Student: Which surface of the target does this binder cover?

Tutor: The target is the UPF0102 protein CQR46_0717 from Bifidobacterium. The binder lies across a helix, a neighbouring strand and nearby loops, where hydrophobic side chains sit among charged ones. Nothing here is measured: the structures and all effects on binding are a model's predictions.

Student: Here is the target sequence: MTIATPVSPAIRTLDDAHSDLTFAQWSHRLTDPTLPARTLGRYGEAATCQWLRERSWHILDVNWRTRYGEIDIIALTPHRTIVFMEVKTRRTTRYGLPQEAVHPAKQMNLRRAATQWLTQQTPKVPHIGIRFDVMAVQVHGDEVHMHHIPEAF

And here is the starting design, a minibinder of 94 residues: NKKRLIKKFKKLIKKLFKRSPKLKKRIQKLLGVLGVVDPNIDNIDDVDFSGFDVLDILDVILVLKNYLENIGIDDVDFSEFDEILSEEEASEFQ

Folding the sequences together gives this model.
């Protein structure tokens, strides 16, 4: 039996974004060693969207562009925090903690882009907070590792 | 006219800070995430807006307004900004 938990009418989501494949299927696609860097990045973003949805996040926007730059994913947590997320996808031959730092100049640009996104939502997205996260996606051979870094900056 | 806008914004923030300690913390968190204040700065008068143009500041004001309404605070007067907001929004979308 499924307990229905309706999405609030005031919340807009991109429930369709990258939803044609599961996280497992996107992860499998990431392991293709022939992927060009741009495609690897796009598949990492898609895998991240599905990883978040499996954890009951709502995807609000993807690849949001401004004159300041692009925000890869904008999502709403189950606890009503709006998260502006950068996705860093890398193919690596070794294990270790991924380098996830976002350069200070880019941090400021992302904060200004997020400010613009927040002004443009109709209807407004109800929330109790906002933050910036990083998702580090590491592809090592046939394995994909998701390292979620909350409040990265 | 950026200096006048900044002065009005700081005055509004100070007024909101006096309203309650809980509201002060929420606004400080919001402004910190938006890049308006360093999280370690306690005094809005110390904030440097040199990296912000007028439209950036108006965007912050609009986000603040919407945030306050979202948390149930709808008795704050933003009328001193309304004409500037309307004019800049129209110019932005031409």

What do the binder replacements V33T and N70S do?

Tutor: They are predicted to improve binding, and both are carried forward. In the binder's second helix, Thr33 keeps valine's backbone hydrogen bond to target Arg111 and its packing on Ile130 and Phe132, as suits a similarly shaped residue. In the third helix, Ser70 trades a hydrogen bond to the backbone of target His127 for packing on Pro126. Neither replacement can be credited alone.

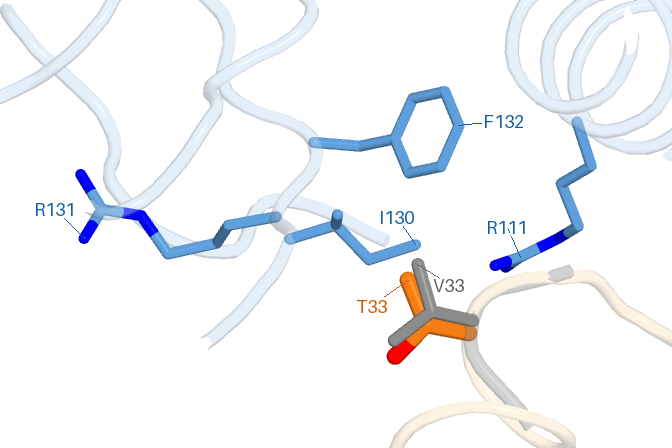
V33T beside target Arg111, Ile130 and Phe132, with the old side chain gray, the new one orange and target residues blue. In every panel, a dashed line is a polar contact in that particular model; a bond that most other predictions lack is treated as absent in the text.

Student: What happens with L34R and S70V?

Tutor: Predicted binding is severely impaired, and the model cannot place the binder with confidence. Binder Leu34 normally rests on target Ile130, and Ser70 on Pro126. A charge pressed against isoleucine is the likelier problem, though valine may contribute.

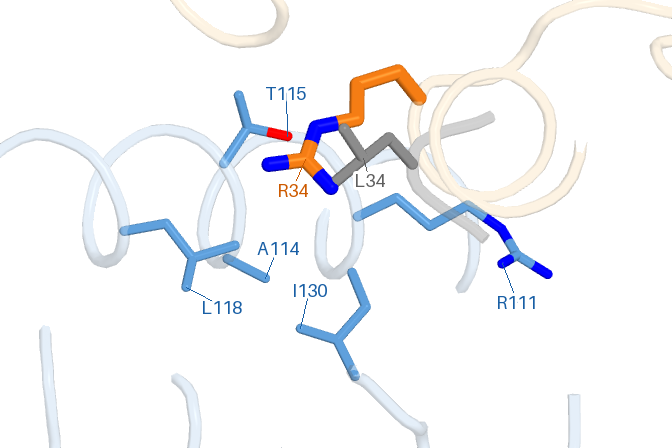
L34R overlaid on the earlier pose, near target Thr115, Leu118 and Ile130.

Student: How about L30R, D59L and L62V?

Tutor: These are predicted to impair binding greatly, leaving no reliable pose. Binder Leu30, in the second helix, also lies against target Ile130, while Asp59 and Leu62 in the third meet Thr119. Arginine may suit that hydrophobic contact poorly, and valine may fall short of the threonine.

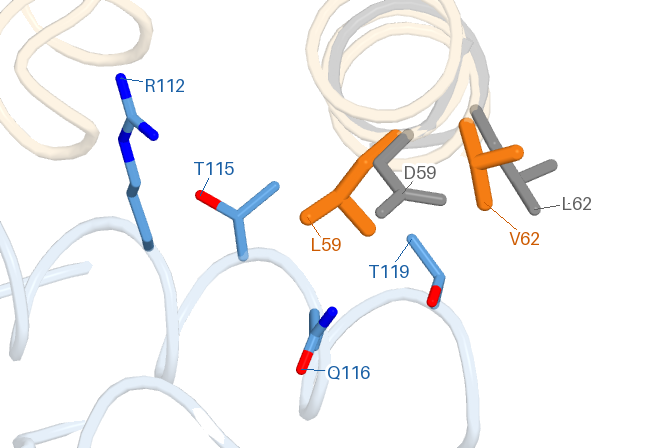
D59L and L62V overlaid on the earlier pose, near target Thr115, Gln116 and Thr119.

Student: And L34K with D59N?

Tutor: The prediction is again a large impairment of binding, with no dependable placement. Asparagine preserves the shape of binder Asp59, which touches target Thr119, so I suspect lysine more. Like arginine, it brings a charge to where binder Leu34 covers target Ile130.

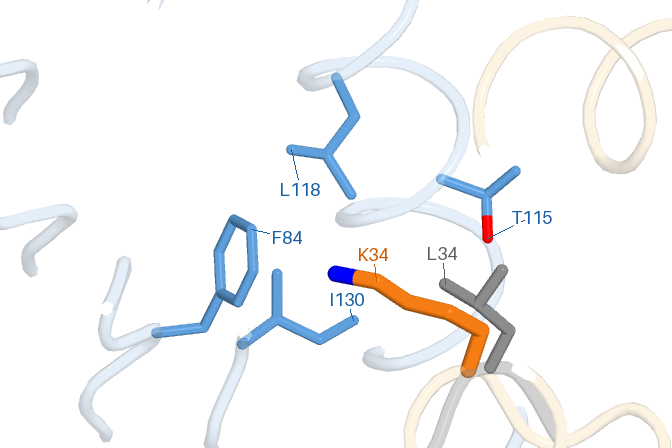
L34K overlaid on the earlier pose, near target Phe84, Leu118 and Ile130.

Student: What does the round with L30D, T33A and N66R give?

Tutor: Binding is predicted to be badly impaired, and the arrangement becomes uncertain. Aspartate replaces a leucine facing target Ile130, alanine offers less surface to Ile130 and Phe132, and arginine puts a positive charge where binder Asn66 meets target Lys124. Any of these could be costly.

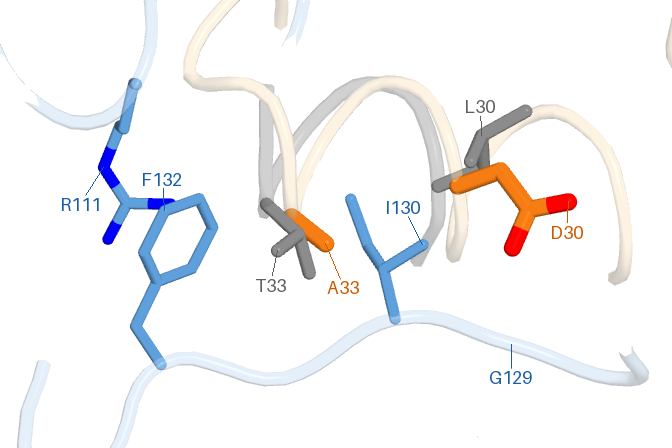
T33A and L30D beside target Arg111, Ile130 and Phe132.

Student: What about D56E and V60I, in the third helix?

Tutor: This pair is predicted to improve binding and joins the best design so far. Binder Glu56 retains aspartate's hydrogen bond to target Tyr68 and its salt bridge to Arg112, while Ile60, like valine, only grazes Thr115. Phe52, in a binder loop, now packs against target Met108. The longer acid may let that loop settle, but the two replacements are not separated.

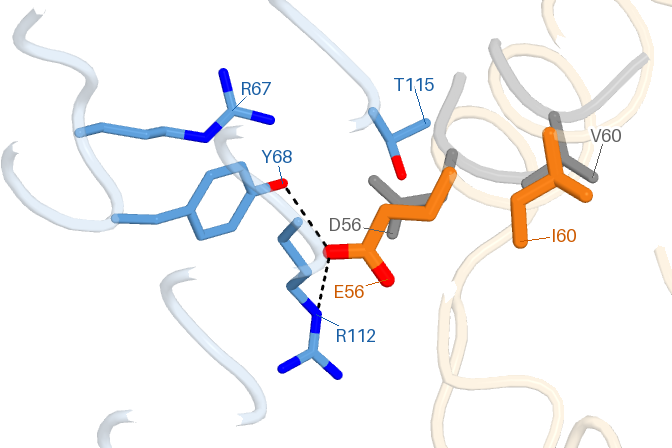
D56E and V60I with target Arg67, Tyr68, Arg112 and Thr115.

Student: How do F52Y and V63A fare?

Tutor: They are predicted to impair binding sharply, and no trustworthy complex emerges. Tyrosine adds a hydroxyl to the binder ring that lies on target Met108, and alanine trims binder Val63, which touches target Leu118. Either could disturb hydrophobic packing.

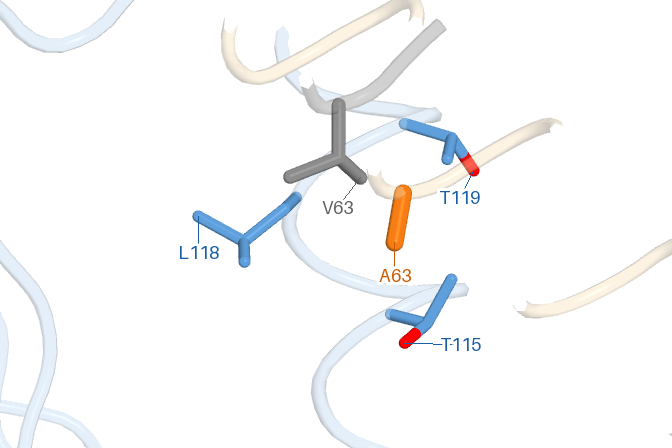
V63A near target Thr115, Leu118 and Thr119.

Student: What comes of E56R and N66T?

Tutor: A steep impairment of binding is predicted, with the pose unresolved. Reversing the charge of binder Glu56 would turn attraction to target Arg112 into repulsion. Threonine may also miss the hydrogen bond that binder Asn66 by now makes with target Lys124.

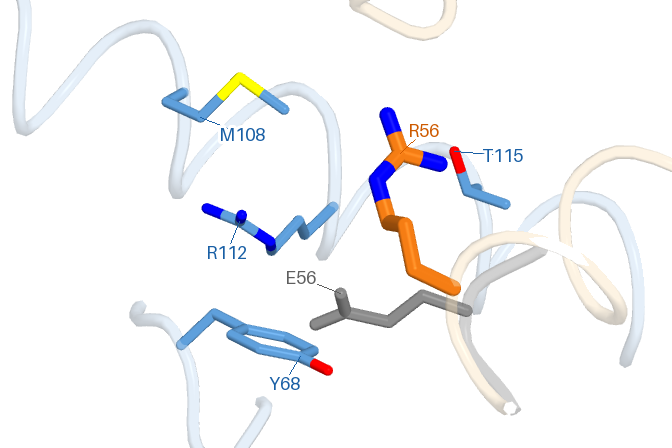
E56R overlaid on the earlier pose, near target Tyr68, Met108 and Arg112.

Student: And N66Y with S70M?

Tutor: These are predicted to impair binding. Binder Tyr66 still leans on target Lys124 but lacks asparagine's hydrogen bond. Met70 packs on target Lys124 and Pro126, whereas serine at this stage just brushes that loop, yet binder Ile71 loses its contact with target Ile128. The extra bulk may shift the helix end.

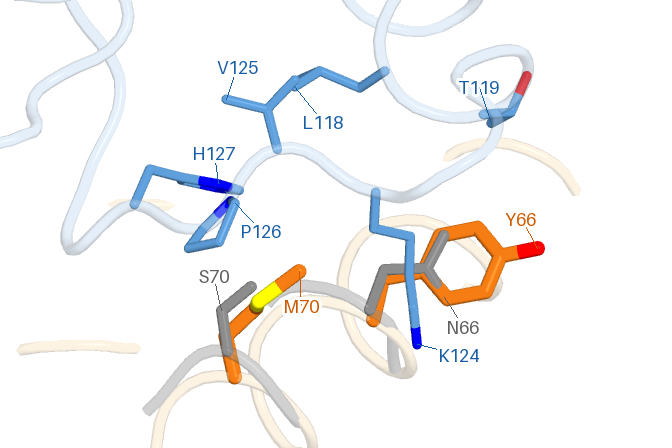
S70M and N66Y beside target Lys124, Pro126 and His127.

Student: What is the effect of T33R and S70D?

Tutor: The model predicts heavily impaired binding and finds no convincing pose. Binder Thr33 fits against target Ile130 and Phe132, so a long arginine could crowd that spot and repel target Arg111. Aspartate adds a charge where binder Ser70 lightly meets the loop around target Pro126.

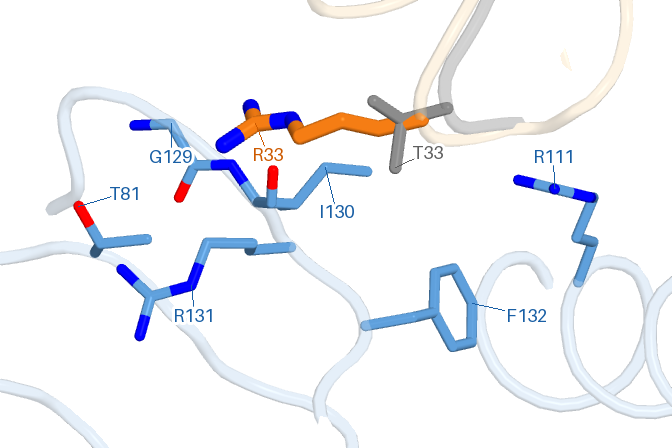
T33R overlaid on the earlier pose, near target Arg111, Ile130 and Phe132.

Student: How does the binder take S70Q and I71N?

Tutor: Predicted binding is impaired. Binder Gln70 gains packing on target Pro126 and His127, plus a hydrogen bond to the His127 backbone. But Asn71 gives up isoleucine's packing on target Ile128 and scarcely reaches His127. That hydrophobic contact may be worth more than the new bond.

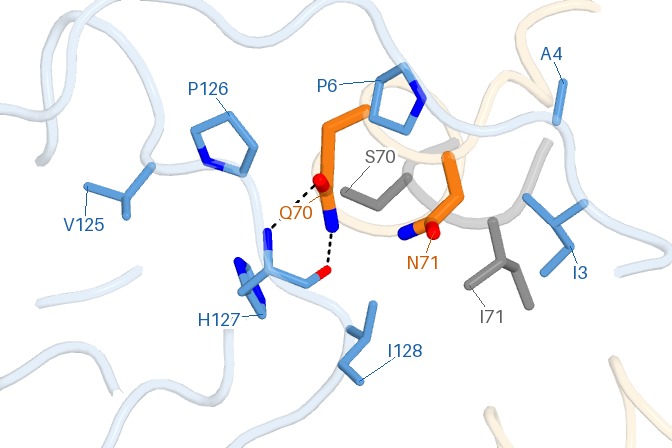
S70Q and I71N near target Pro126, His127 and Ile128.

Student: What about K29Q, L34Q and E56F?

Tutor: Together they are predicted to impair binding drastically, with no clear docking position. They remove two salt bridges, binder Lys29 to target Glu151 and binder Glu56 to target Arg112. Glutamine also puts a polar group where binder Leu34 sits on target Thr115 and Ile130. The blame cannot be divided.

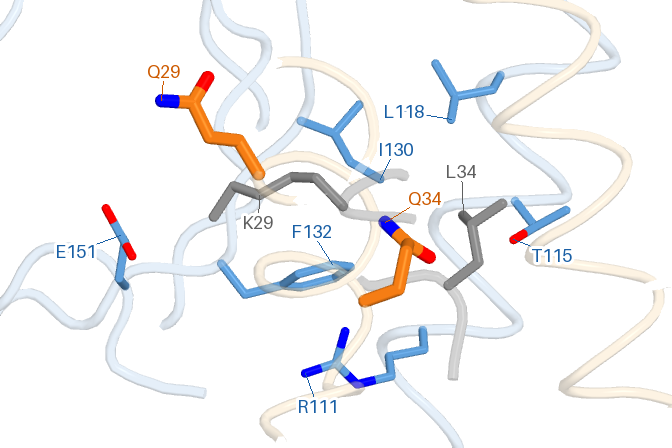
L34Q and K29Q near target Thr115, Ile130 and Glu151.

Student: And L30I, E56I and V63Q?

Tutor: Binding is predicted to be strongly impaired, and the binder's placement is in doubt. Isoleucine cannot reproduce the bonds from binder Glu56 to target Tyr68 and Arg112. Glutamine brings polarity to target Leu118, and even the modest change at binder position 30 alters the shape presented to target Ile130.

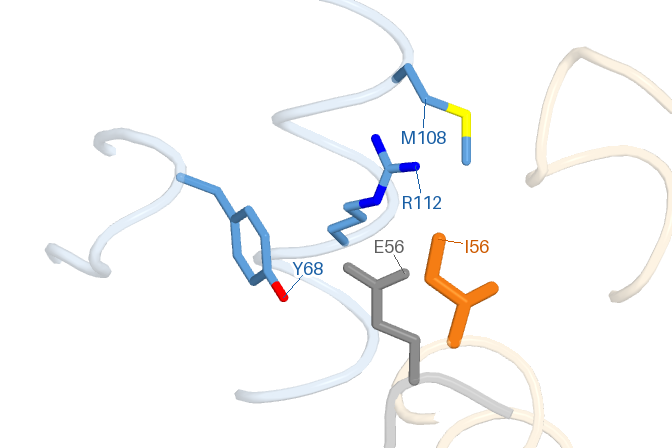
E56I overlaid on the earlier pose, near target Tyr68, Met108 and Arg112.

Student: What do R26E and K29M do in the second helix?

Tutor: They bring a major predicted impairment of binding, again without a credible pose. Binder Arg26 hardly contacts target Ile128, while Lys29 pairs with target Glu151. Methionine removes that bridge, and the added glutamate may make this stretch less attractive to the target's acid.

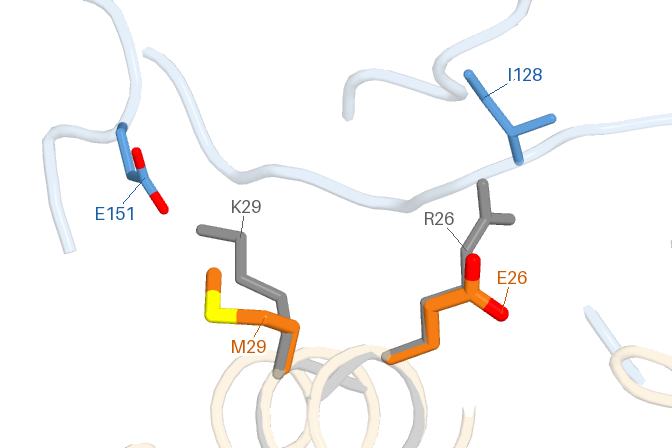
K29M and R26E overlaid on the earlier pose, near target Ile128 and Glu151.

Student: How does L30Y with Y67V turn out?

Tutor: It is predicted to impair binding. Binder Tyr30 keeps target Ile130, reaches Leu118 and His127, and hydrogen bonds to His127. However, Val67 makes no lasting contact, where binder Tyr67 packs on target His127 and Ile128 and bonds to the Ile128 backbone.

Elsewhere, binder Asp53 gains a salt bridge to target Arg67 and Glu56 packs on target Tyr68, but binder Lys29, Phe52 and Ile71 lose their partners. Removing the ring at 67 plausibly outweighs the gains.

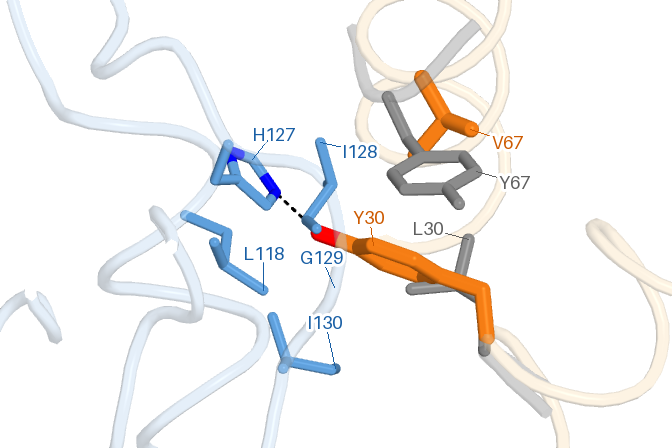
L30Y and Y67V near target Leu118, His127, Ile128 and Ile130.

Student: What about L30F, G32S and V63A?

Tutor: The three are predicted to improve binding and are kept. Binder Phe30 stays on target Ile130 with a broader hydrophobic face, Ser32 skims Arg111 as glycine does, and Ala63 still meets Leu118. Binder Asp53 bridges to target Arg67, Glu56 packs on Tyr68 and Ser70 on Pro126, while Asp59 leaves Thr119.

No single replacement earns the credit. Since V63A is tolerated here, F52Y becomes the likelier culprit in their shared round, although Phe30 might be compensating for the smaller alanine.

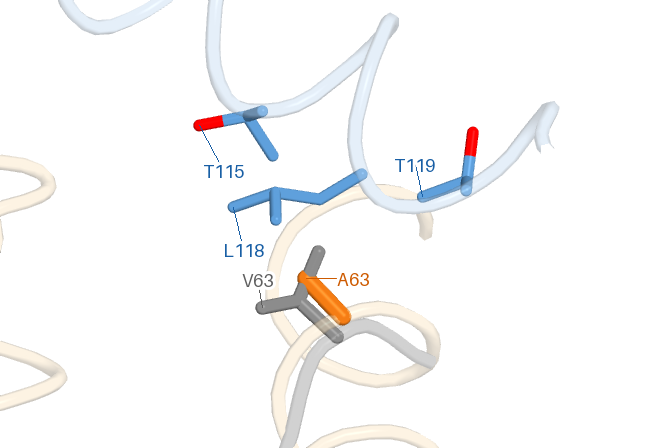
V63A beside target Thr115, Leu118 and Thr119.

Student: Which design is best overall?

Tutor: The one carrying L30F, G32S, V33T, D56E, V60I, V63A and N70S. It is predicted to bind far better than the start, with a confidently modelled interface.

Its sequence is: NKKRLIKKFKKLIKKLFKRSPKLKKRIQKFLSTLGVVDPNIDNIDDVDFSGFDVLEILDIILALKNYLESIGIDDVDFSEFDEILSEEEASEFQ

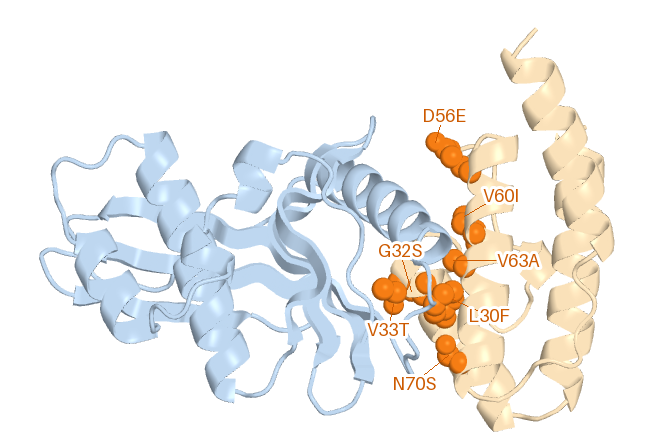
The final complex, with the target pale blue, the binder pale orange and side chains that differ from the start as orange spheres.

Student: So what does this target want from a binder?

Tutor: The predictions favor hydrophobic cover for target Ile130, from binder Phe30 and Leu34, with a compact Thr33 that also meets Phe132. Along the target helix, they favor binder Phe52 on Met108, Leu62 on Thr119 and a small nonpolar residue at 63 against Leu118.

Around these, they favor complementary charges: binder Lys29 for target Glu151, and acids at binder 53 and 56 for target Arg67 and Arg112. Along the target loop from Lys124 to Ile128, the preferred binder residues are a hydrogen-bonding Asn66, an acidic Glu69, an aromatic Tyr67, a small Ser70 and a hydrophobic Ile71.

Every round combines replacements, so individual preferences remain inferences. Still, the predictions argue against charges at binder 30, 33 and 34, against removing the salt bridges at 29 and 56, and against trading the packing of Tyr67 or Ile71 for new contacts nearby.